# A nanobody against a PqqD family protein from Rothia

A proline set within a helix is the most distinctive residue of the site on this target, a PqqD family protein from Rothia. Around it lie hydrophobic side chains, a short strand and loops carrying acidic residues. All structures and binding outcomes here are computed, and none has been measured.

Target sequence, possibly one domain of the protein: MEKQIDPLYLRAEHTAFVYETDLDDSQEGSDKLYLANLLTSELLVLEGSGPVIWDLLDEPKTANTLMTQVAETFEVSVETVEGPVLSFLSSLENQGFVQH

Starting nanobody: EVQLQASGGGLVQAGGSLRLSCAASGRTIKYDALAWFRQAPGKEREFVTAISEFDGSTSYTDSVKGRFTISRDNAKNTVYLEMNSLKPEDTAVYYCATGLFIPDDRLSREEEYDYWGQGTQVTVSS

Predicted structure:
Amino acid sequence: MEKQIDPLYLRAEHTAFVYETDLDDSQEGSDKLYLANLLTSELLVLEGSGPVIWDLLDEPKTANTLMTQVAETFEVSVETVEGPVLSFLSSLENQGFVQH
Amino acid sequence: EVQLQASGGGLVQAGGSLRLSCAASGRTIKYDALAWFRQAPGKEREFVTAISEFDGSTSYTDSVKGRFTISRDNAKNTVYLEMNSLKPEDTAVYYCATGLFIPDDRLSREEEYDYWGQGTQVTVSS
Repeated sequence: MEKQIDPLYLRAEHTAFVYETDLDDSQEGSDKLYLANLLTSELLVLEGSGPVIWDLLDEPKTANTLMTQVAETFEVSVETVEGPVLSFLSSLENQGFVQH
Repeated sequence: EVQLQASGGGLVQAGGSLRLSCAASGRTIKYDALAWFRQAPGKEREFVTAISEFDGSTSYTDSVKGRFTISRDNAKNTVYLEMNSLKPEDTAVYYCATGLFIPDDRLSREEEYDYWGQGTQVTVSS
């Protein structure tokens, strides 16, 4: 019996984040998002598509739901985003910013 | 219509520097993976450097590490390649390229990129 057919991904507890433009209005056009794990003091900067994916984790979601929303946001197929999104989520989880 | 306009090439002596620019129009590139490739006369086009579309991390082919720097300016919709300590073997036509949702372990593969500039010639004399 398979127990993990639908795990929810979510932002890890005690994660803080801020967009660079929220800190410094003179950085017009910046898409940098600063993440901090307040328990470990780990810091990470996201750019490009990364912050968009982080924003979609404002609620816990299955991988399939997240991929569908990413695909819709960028107007590409789910097949196109599946590998890159899963790899990115795994990286964030390894660094302590995402869990499931 | 998406267009990438590469510029900034030229003739430079060994040890010199150049900065290449690639301005995009018709599409914002701030969400894209960004790359430079180069093709020397008589050789296949080869990977030089890329920026990850997810966290902005950069990767470089071994022969340019420490000498070349890729960057982007989202406000100008432009990607740059700063080249320092140039060597005659850096002589090539340099191409910028962009694509969306390129796996980080495939950033060096030219077939992953959807949009390409026309190239700019860099010639390094000894």

Residues are numbered sequentially along each chain. Each trial makes one or two swaps in the parent sequence, the best design so far, and is compared with it.

## The binder's loops around target S49 and F74

What happens if E53L and F101W are made together? Binder E53, in CDR2, hydrogen-bonds to target S49, while binder F101, in CDR3, lies against target V70, F74, V76, V81 and P84. The pair is predicted to weaken binding severely, and no reliable pose emerges. Leucine gives up a polar side chain and tryptophan may crowd the hydrophobic patch, but this trial cannot divide the blame.

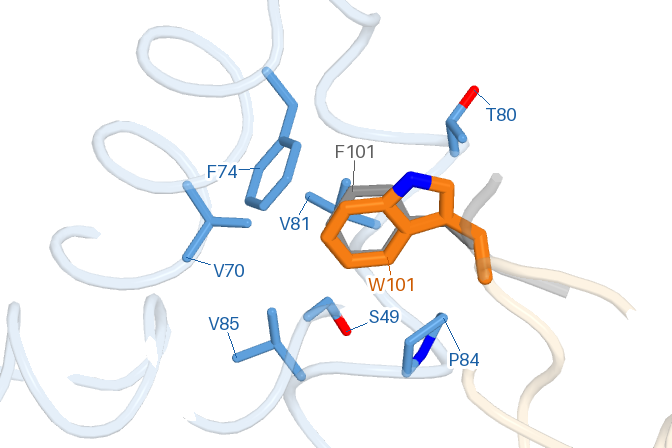
F101W near target V70, F74, V81 and P84, with the old side chain gray, the new one orange and target residues blue. Throughout, dashed lines are the polar contacts of just the one model drawn; the description keeps to bonds found in a majority of the models.

How does E53L fare alone, again replacing the partner of target S49? Predicted binding weakens. The leucine finds no stable contact and the pose shifts: binder D32 now bonds to target S49, while binder Y31 leaves target G48 and F74. This position probably needs a polar residue. The milder loss also suggests that F101W added harm of its own.

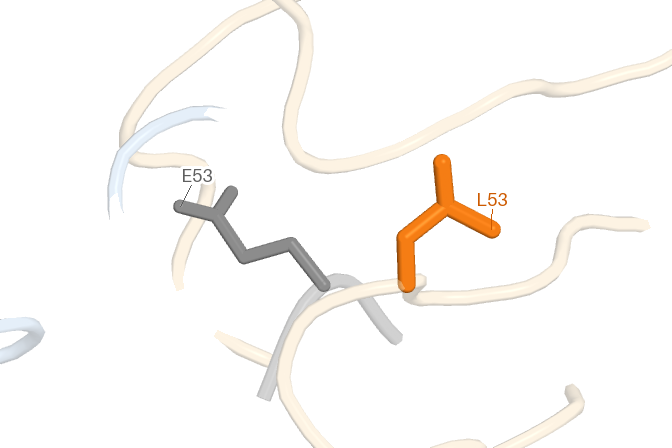
E53L, with the old binder laid onto the new pose and no target residue close enough to draw.

What does K30R do in CDR1, where the binder's lysine only grazes target D31 and G48? Predicted binding is essentially unchanged, and the lysine stays. Arginine adds a hydrogen bond to the backbone of target G29, but at the rim such a bond may be worth little more than the bonds to water it replaces.

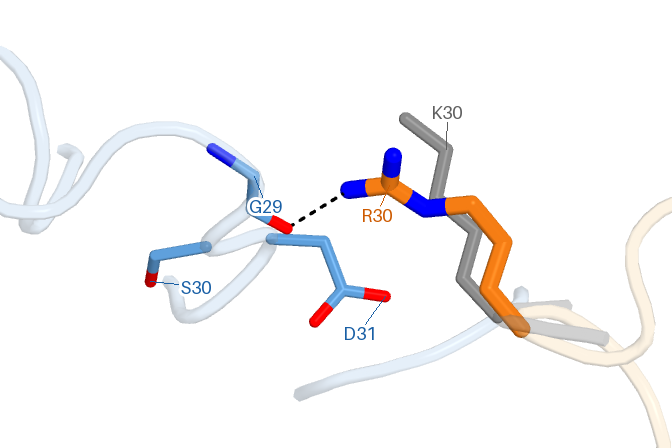
K30R beside target G29, S30 and D31.

What follows from F54L with D55S in CDR2? Binder F54 makes backbone hydrogen bonds with target E47 and G50 and rests on S49, G50, I53, P84 and F88; binder D55 touches target L46. The swaps are predicted to weaken binding. Leucine keeps only target S49 and F88 and loses both backbone bonds, while serine just brushes the strand. Smaller side chains probably leave this surface underfilled, though neither swap is isolated.

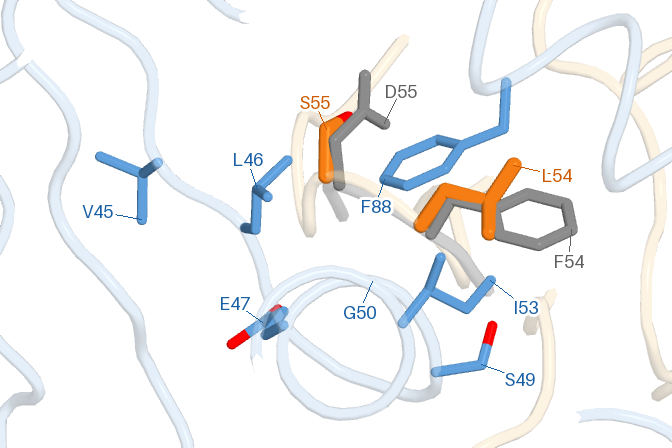
F54L and D55S near target L46, E47, S49, I53 and F88.

How does Y31Q affect CDR1, where the binder's tyrosine lies against target G48 and F74? Weaker binding is predicted. Glutamine keeps both neighbors and adds a backbone hydrogen bond to target S49, but binder F54 stops packing against target G50. A flexible amide is probably a poorer partner for the target's phenylalanine than an aromatic ring.

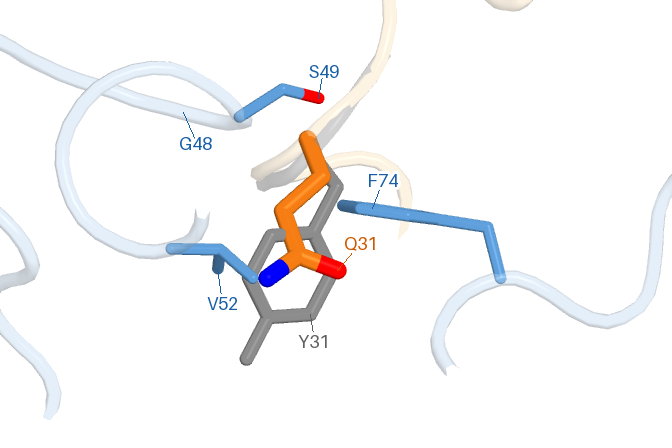
Y31Q among target G48, S49, V52 and F74.

## The target's P84 helix and the surrounding surface

What comes of P103Y in CDR3, where the binder's proline touches only target P84? This swap is predicted to strengthen binding and enters the parent sequence. Tyrosine spreads over target G83, P84 and S87. Binder F101 also gains target T80, and binder D104 hydrogen-bonds to target S87. Because glycine has no side chain, it likely leaves a flat stretch of helix for the ring to cover.

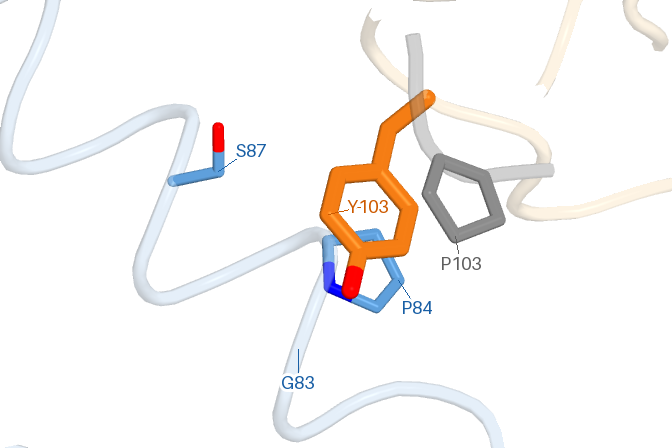
P103Y against target G83, P84 and S87.

How does K30R behave in this parent sequence, where the binder's lysine still hardly reaches target D31 and G48? Again there is no appreciable change in predicted binding, and the swap is dropped. Arginine bonds to the backbone of target G29 and forms a salt bridge with target D31. Exposure to water may blunt the value of both.

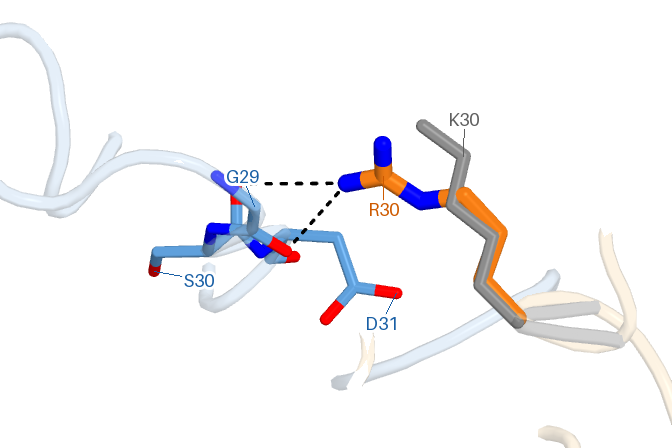
K30R near target G29, S30 and D31.

What is the effect of F54R, given that the binder's ring contacts target G50, I53, P84 and F88 and its backbone bonds to E47? The prediction is for weaker binding. Arginine retains target E47 and F88 and hydrogen-bonds to S87, but gives up G50, I53 and P84. Binder F101 also loses target V76. One polar bond apparently cannot repay the lost hydrophobic packing.

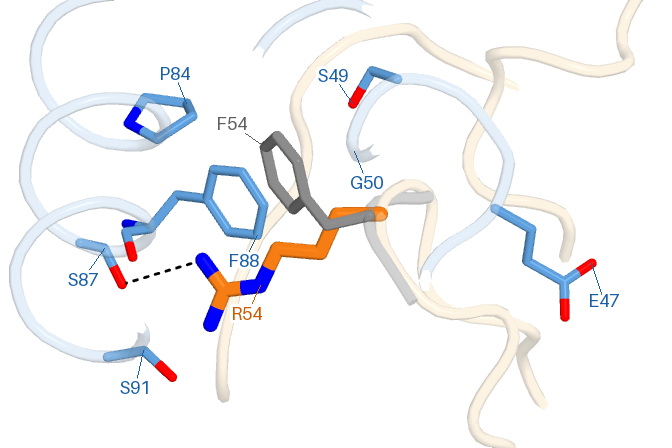
F54R near target E47, G50, P84, S87 and F88.

## The surface around target F74

What about Y31M, replacing a binder tyrosine that now meets target G48, V52 and F74? It is predicted to weaken binding greatly. The nanobody adopts a different pose, in which methionine has no lasting contact. Since both glutamine and methionine do worse, the flat, rigid shape of the ring seems to matter more than hydrophobicity alone.

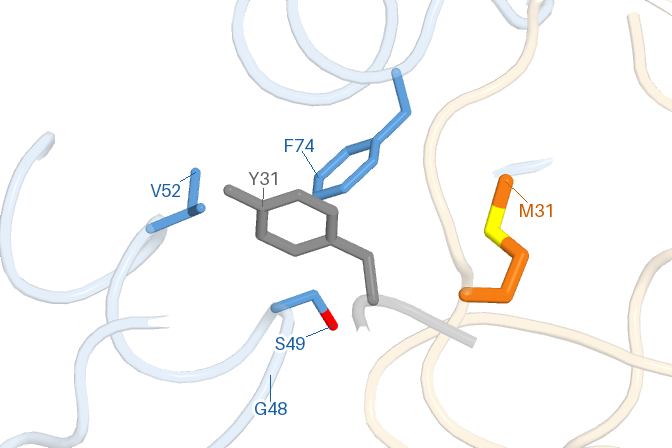
Y31M with target G48, S49, V52 and F74.

Where does F101R lead, with the binder's phenylalanine sitting among target V70, F74, V76, T80, V81 and P84? Predicted binding weakens drastically, and no dependable pose is found. This largely nonpolar patch offers no acidic partner, so burying a charge there is probably very costly.

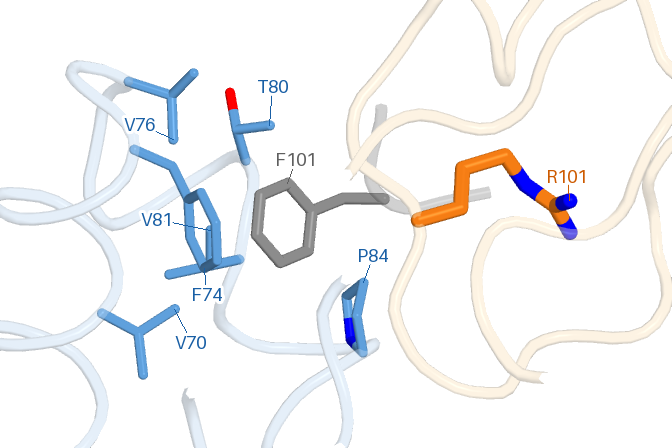
F101R among target V70, F74, V76, T80, V81 and P84.

## The two flanks and the target's strand

What happens with Y31S and Y103L? Binder Y31 covers target G48, V52 and F74, and binder Y103 covers target G83, P84 and S87. Together the swaps are predicted to weaken binding. Serine gains a backbone hydrogen bond to target S49 but loses V52 and F74. Leucine falls short of target S87, and binder D104 loses its bond there. Reduced coverage on either flank could be responsible.

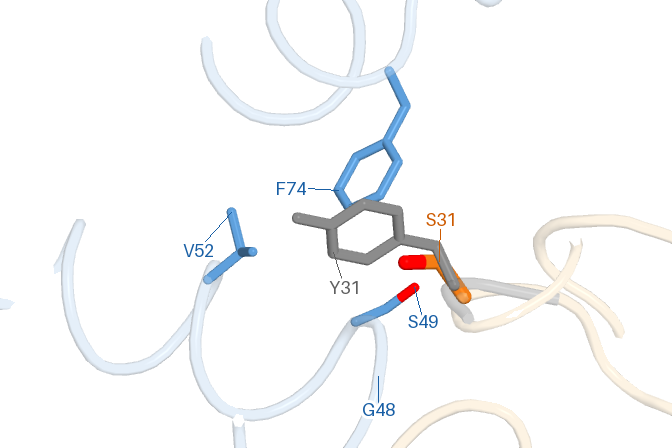
Y31S beside target G48, S49, V52 and F74.

How do D55I and Y103P fare, when binder D55 touches target L46 and binder Y103 spans target G83, P84 and S87? Binding is predicted to weaken. Isoleucine only skims target V45, L46, E47 and F88. Proline keeps just target P84, and the neighboring contacts gained with tyrosine disappear. Undoing that earlier gain may be explanation enough, so the isoleucine's effect remains uncertain.

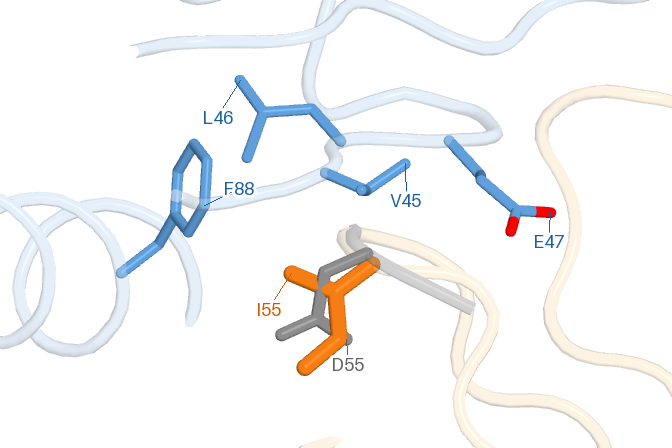
D55I near target V45, L46, E47 and F88.

## The target's E47 to G50 segment and its neighbors

What does E53N do, given that the binder's glutamate bonds to target S49 through both backbone and side chain? Stronger binding is predicted, and N53 joins the parent sequence. Asparagine keeps the bonds involving backbone atoms, though one other bond to target S49 goes. Binder F54 gains target V85, binder D55 takes over the backbone bond to target E47, and binder K30 pairs with target D31, while binder D104 releases target S87. A shorter, neutral, polar side chain may seat the loop better near the target's acidic residues.

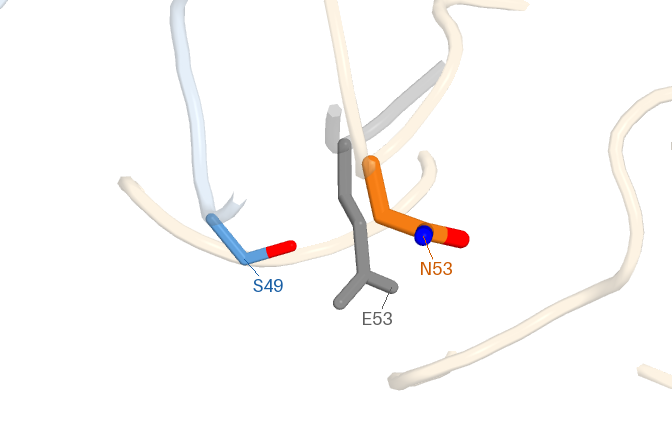
E53N beside target S49.

What results from N53D with Y103W? Binder N53 bonds to target S49, and binder Y103 lies on target G83, P84 and S87. The combination is predicted to weaken binding sharply. Both new residues keep those contacts, yet CDR2 loses its backbone bonds to target E47 and G50 and its contact with V85. Restoring a negative charge may unsettle the loop, but the bulkier tryptophan could also be at fault.

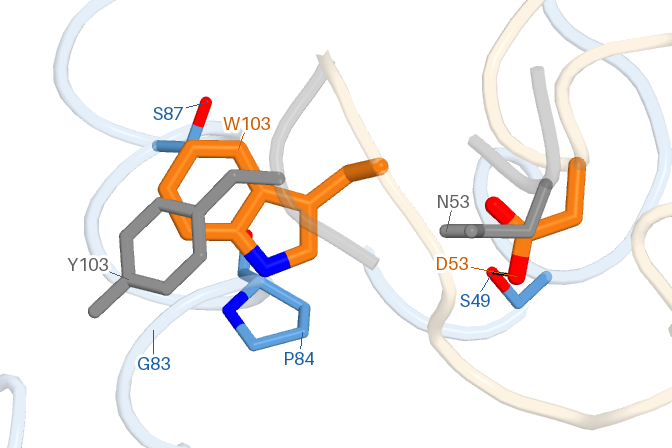
N53D and Y103W with target S49, G83, P84 and S87.

How does L100R play out in CDR3, where the binder's leucine lightly brushes target F74, V76 and T80? It is predicted to weaken binding. Arginine only grazes target F74. Binder K30 loses its salt bridge, binder F54 loses target V85, and the backbone bond to target E47 passes from binder D55 back to F54. The local contacts explain little, though a charge may be unwelcome beside the hydrophobic patch.

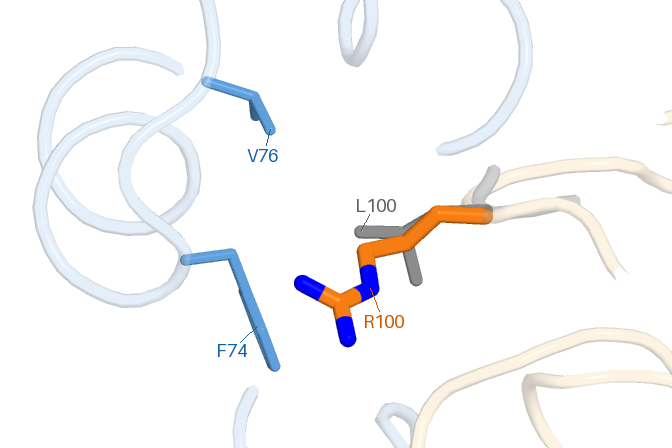
L100R near target F74 and V76.

What about F54L with D55I? Binder F54 packs against target I53, P84, V85 and F88 and bonds to the G50 backbone; binder D55 touches target L46 and bonds to the E47 backbone. Far weaker binding is predicted. Leucine loses target I53 and V85, while isoleucine reaches target F88 but drops the E47 bond. As before, removing the ring likely leaves a gap, though either swap may contribute.

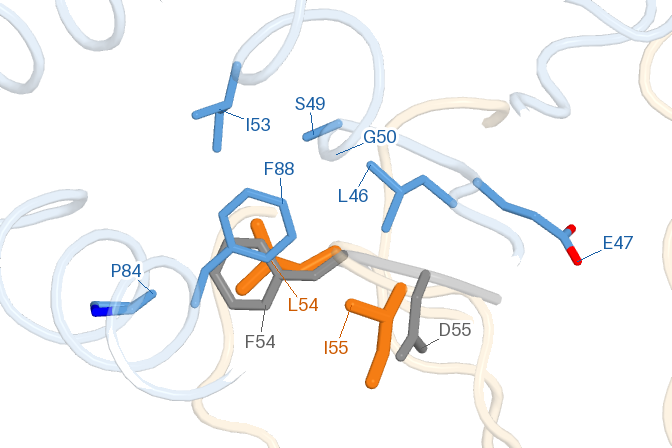
F54L and D55I among target L46, E47, G50, I53, P84 and F88.

What follows from N53L and L100P, with binder N53 bonded to target S49 and binder L100 at the fringe of target F74, V76 and T80? Predicted binding weakens markedly, leaving no trustworthy pose. Leucine at 53 has already done poorly alone, and proline may additionally distort the backbone next to binder F101.

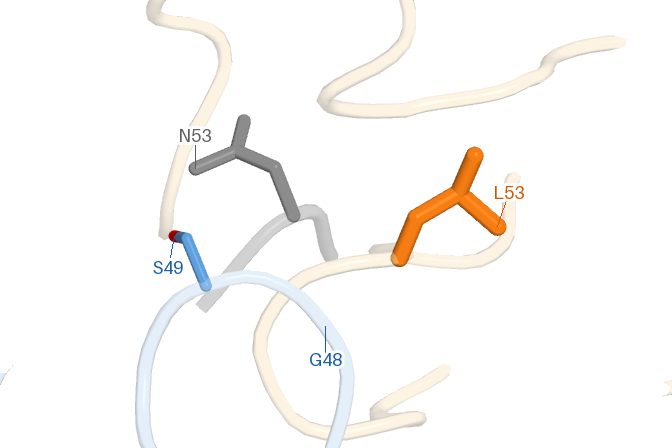
N53L near target G48 and S49, with the variant laid onto the earlier design's pose.

What do K30R and D55M do together? Binder K30 forms a salt bridge with target D31, while binder D55 touches target L46 and bonds to the E47 backbone. The pair is predicted to strengthen binding, and both swaps are kept. Arginine preserves the salt bridge. Methionine keeps the backbone bond and trades target L46 for L44 and F88. Binder F54 regains target E47 and packs against G50, and binder Y31 adds target S49. The earlier neutral results for K30R point toward methionine's long, flexible side chain as the cause, but D55M is never tested alone.

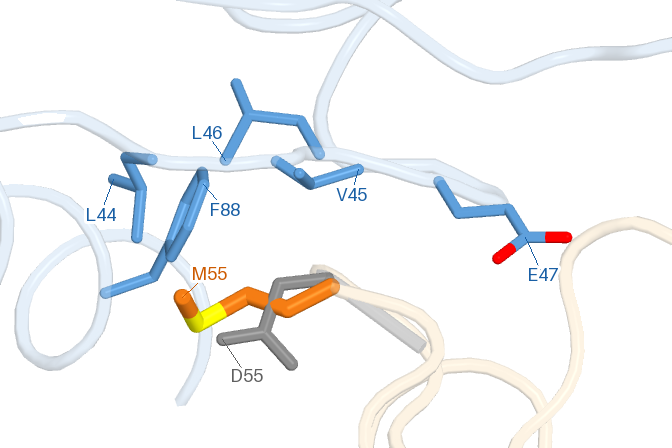
D55M near target L44, V45, L46, E47 and F88.

## What this target wants from a binder

The best design carries K30R, E53N, D55M and P103Y. Its modelled interface is confident, and it is predicted to bind far more strongly than the starting nanobody.

Final nanobody: EVQLQASGGGLVQAGGSLRLSCAASGRTIRYDALAWFRQAPGKEREFVTAISNFMGSTSYTDSVKGRFTISRDNAKNTVYLEMNSLKPEDTAVYYCATGLFIYDDRLSREEEYDYWGQGTQVTVSS

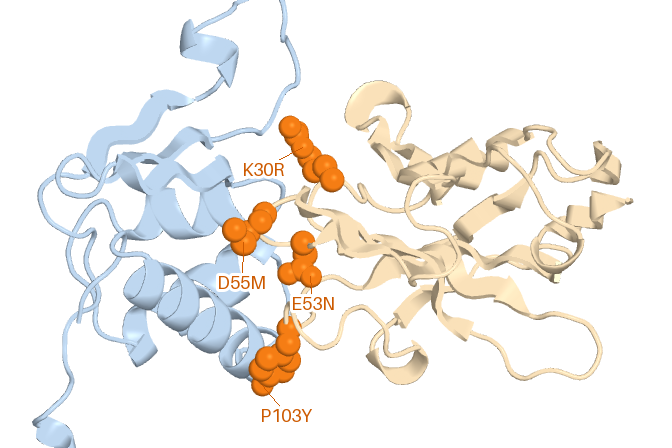
The final complex, with the target pale blue, the binder pale orange and the side chains that differ from the start as orange spheres.

The predictions favor an interface carried by four aromatic binder residues. F54 covers target G50, I53, P84, V85 and F88, and F101 fills the patch around target V70, F74, V81 and P84. On the flanks, Y31 lies over target G48, V52 and F74, and Y103 over target G83, P84 and S87.

They also favor a CDR2 whose backbone bonds to target E47, S49 and G50, with neutral, polar asparagine at binder position 53 and, less certainly, methionine at 55 reaching target L44 and F88. Lysine and arginine serve about equally at binder position 30, near target D31.

The predictions argue against arginine at binder positions 54, 100 and 101, leucine at 53, and giving up the aromatic rings. Tryptophan at 101 or 103, aspartate at 53 and proline at 100 are suspect, though tested only in pairs. On this surface, an extra hydrogen bond does not appear to make up for lost aromatic packing.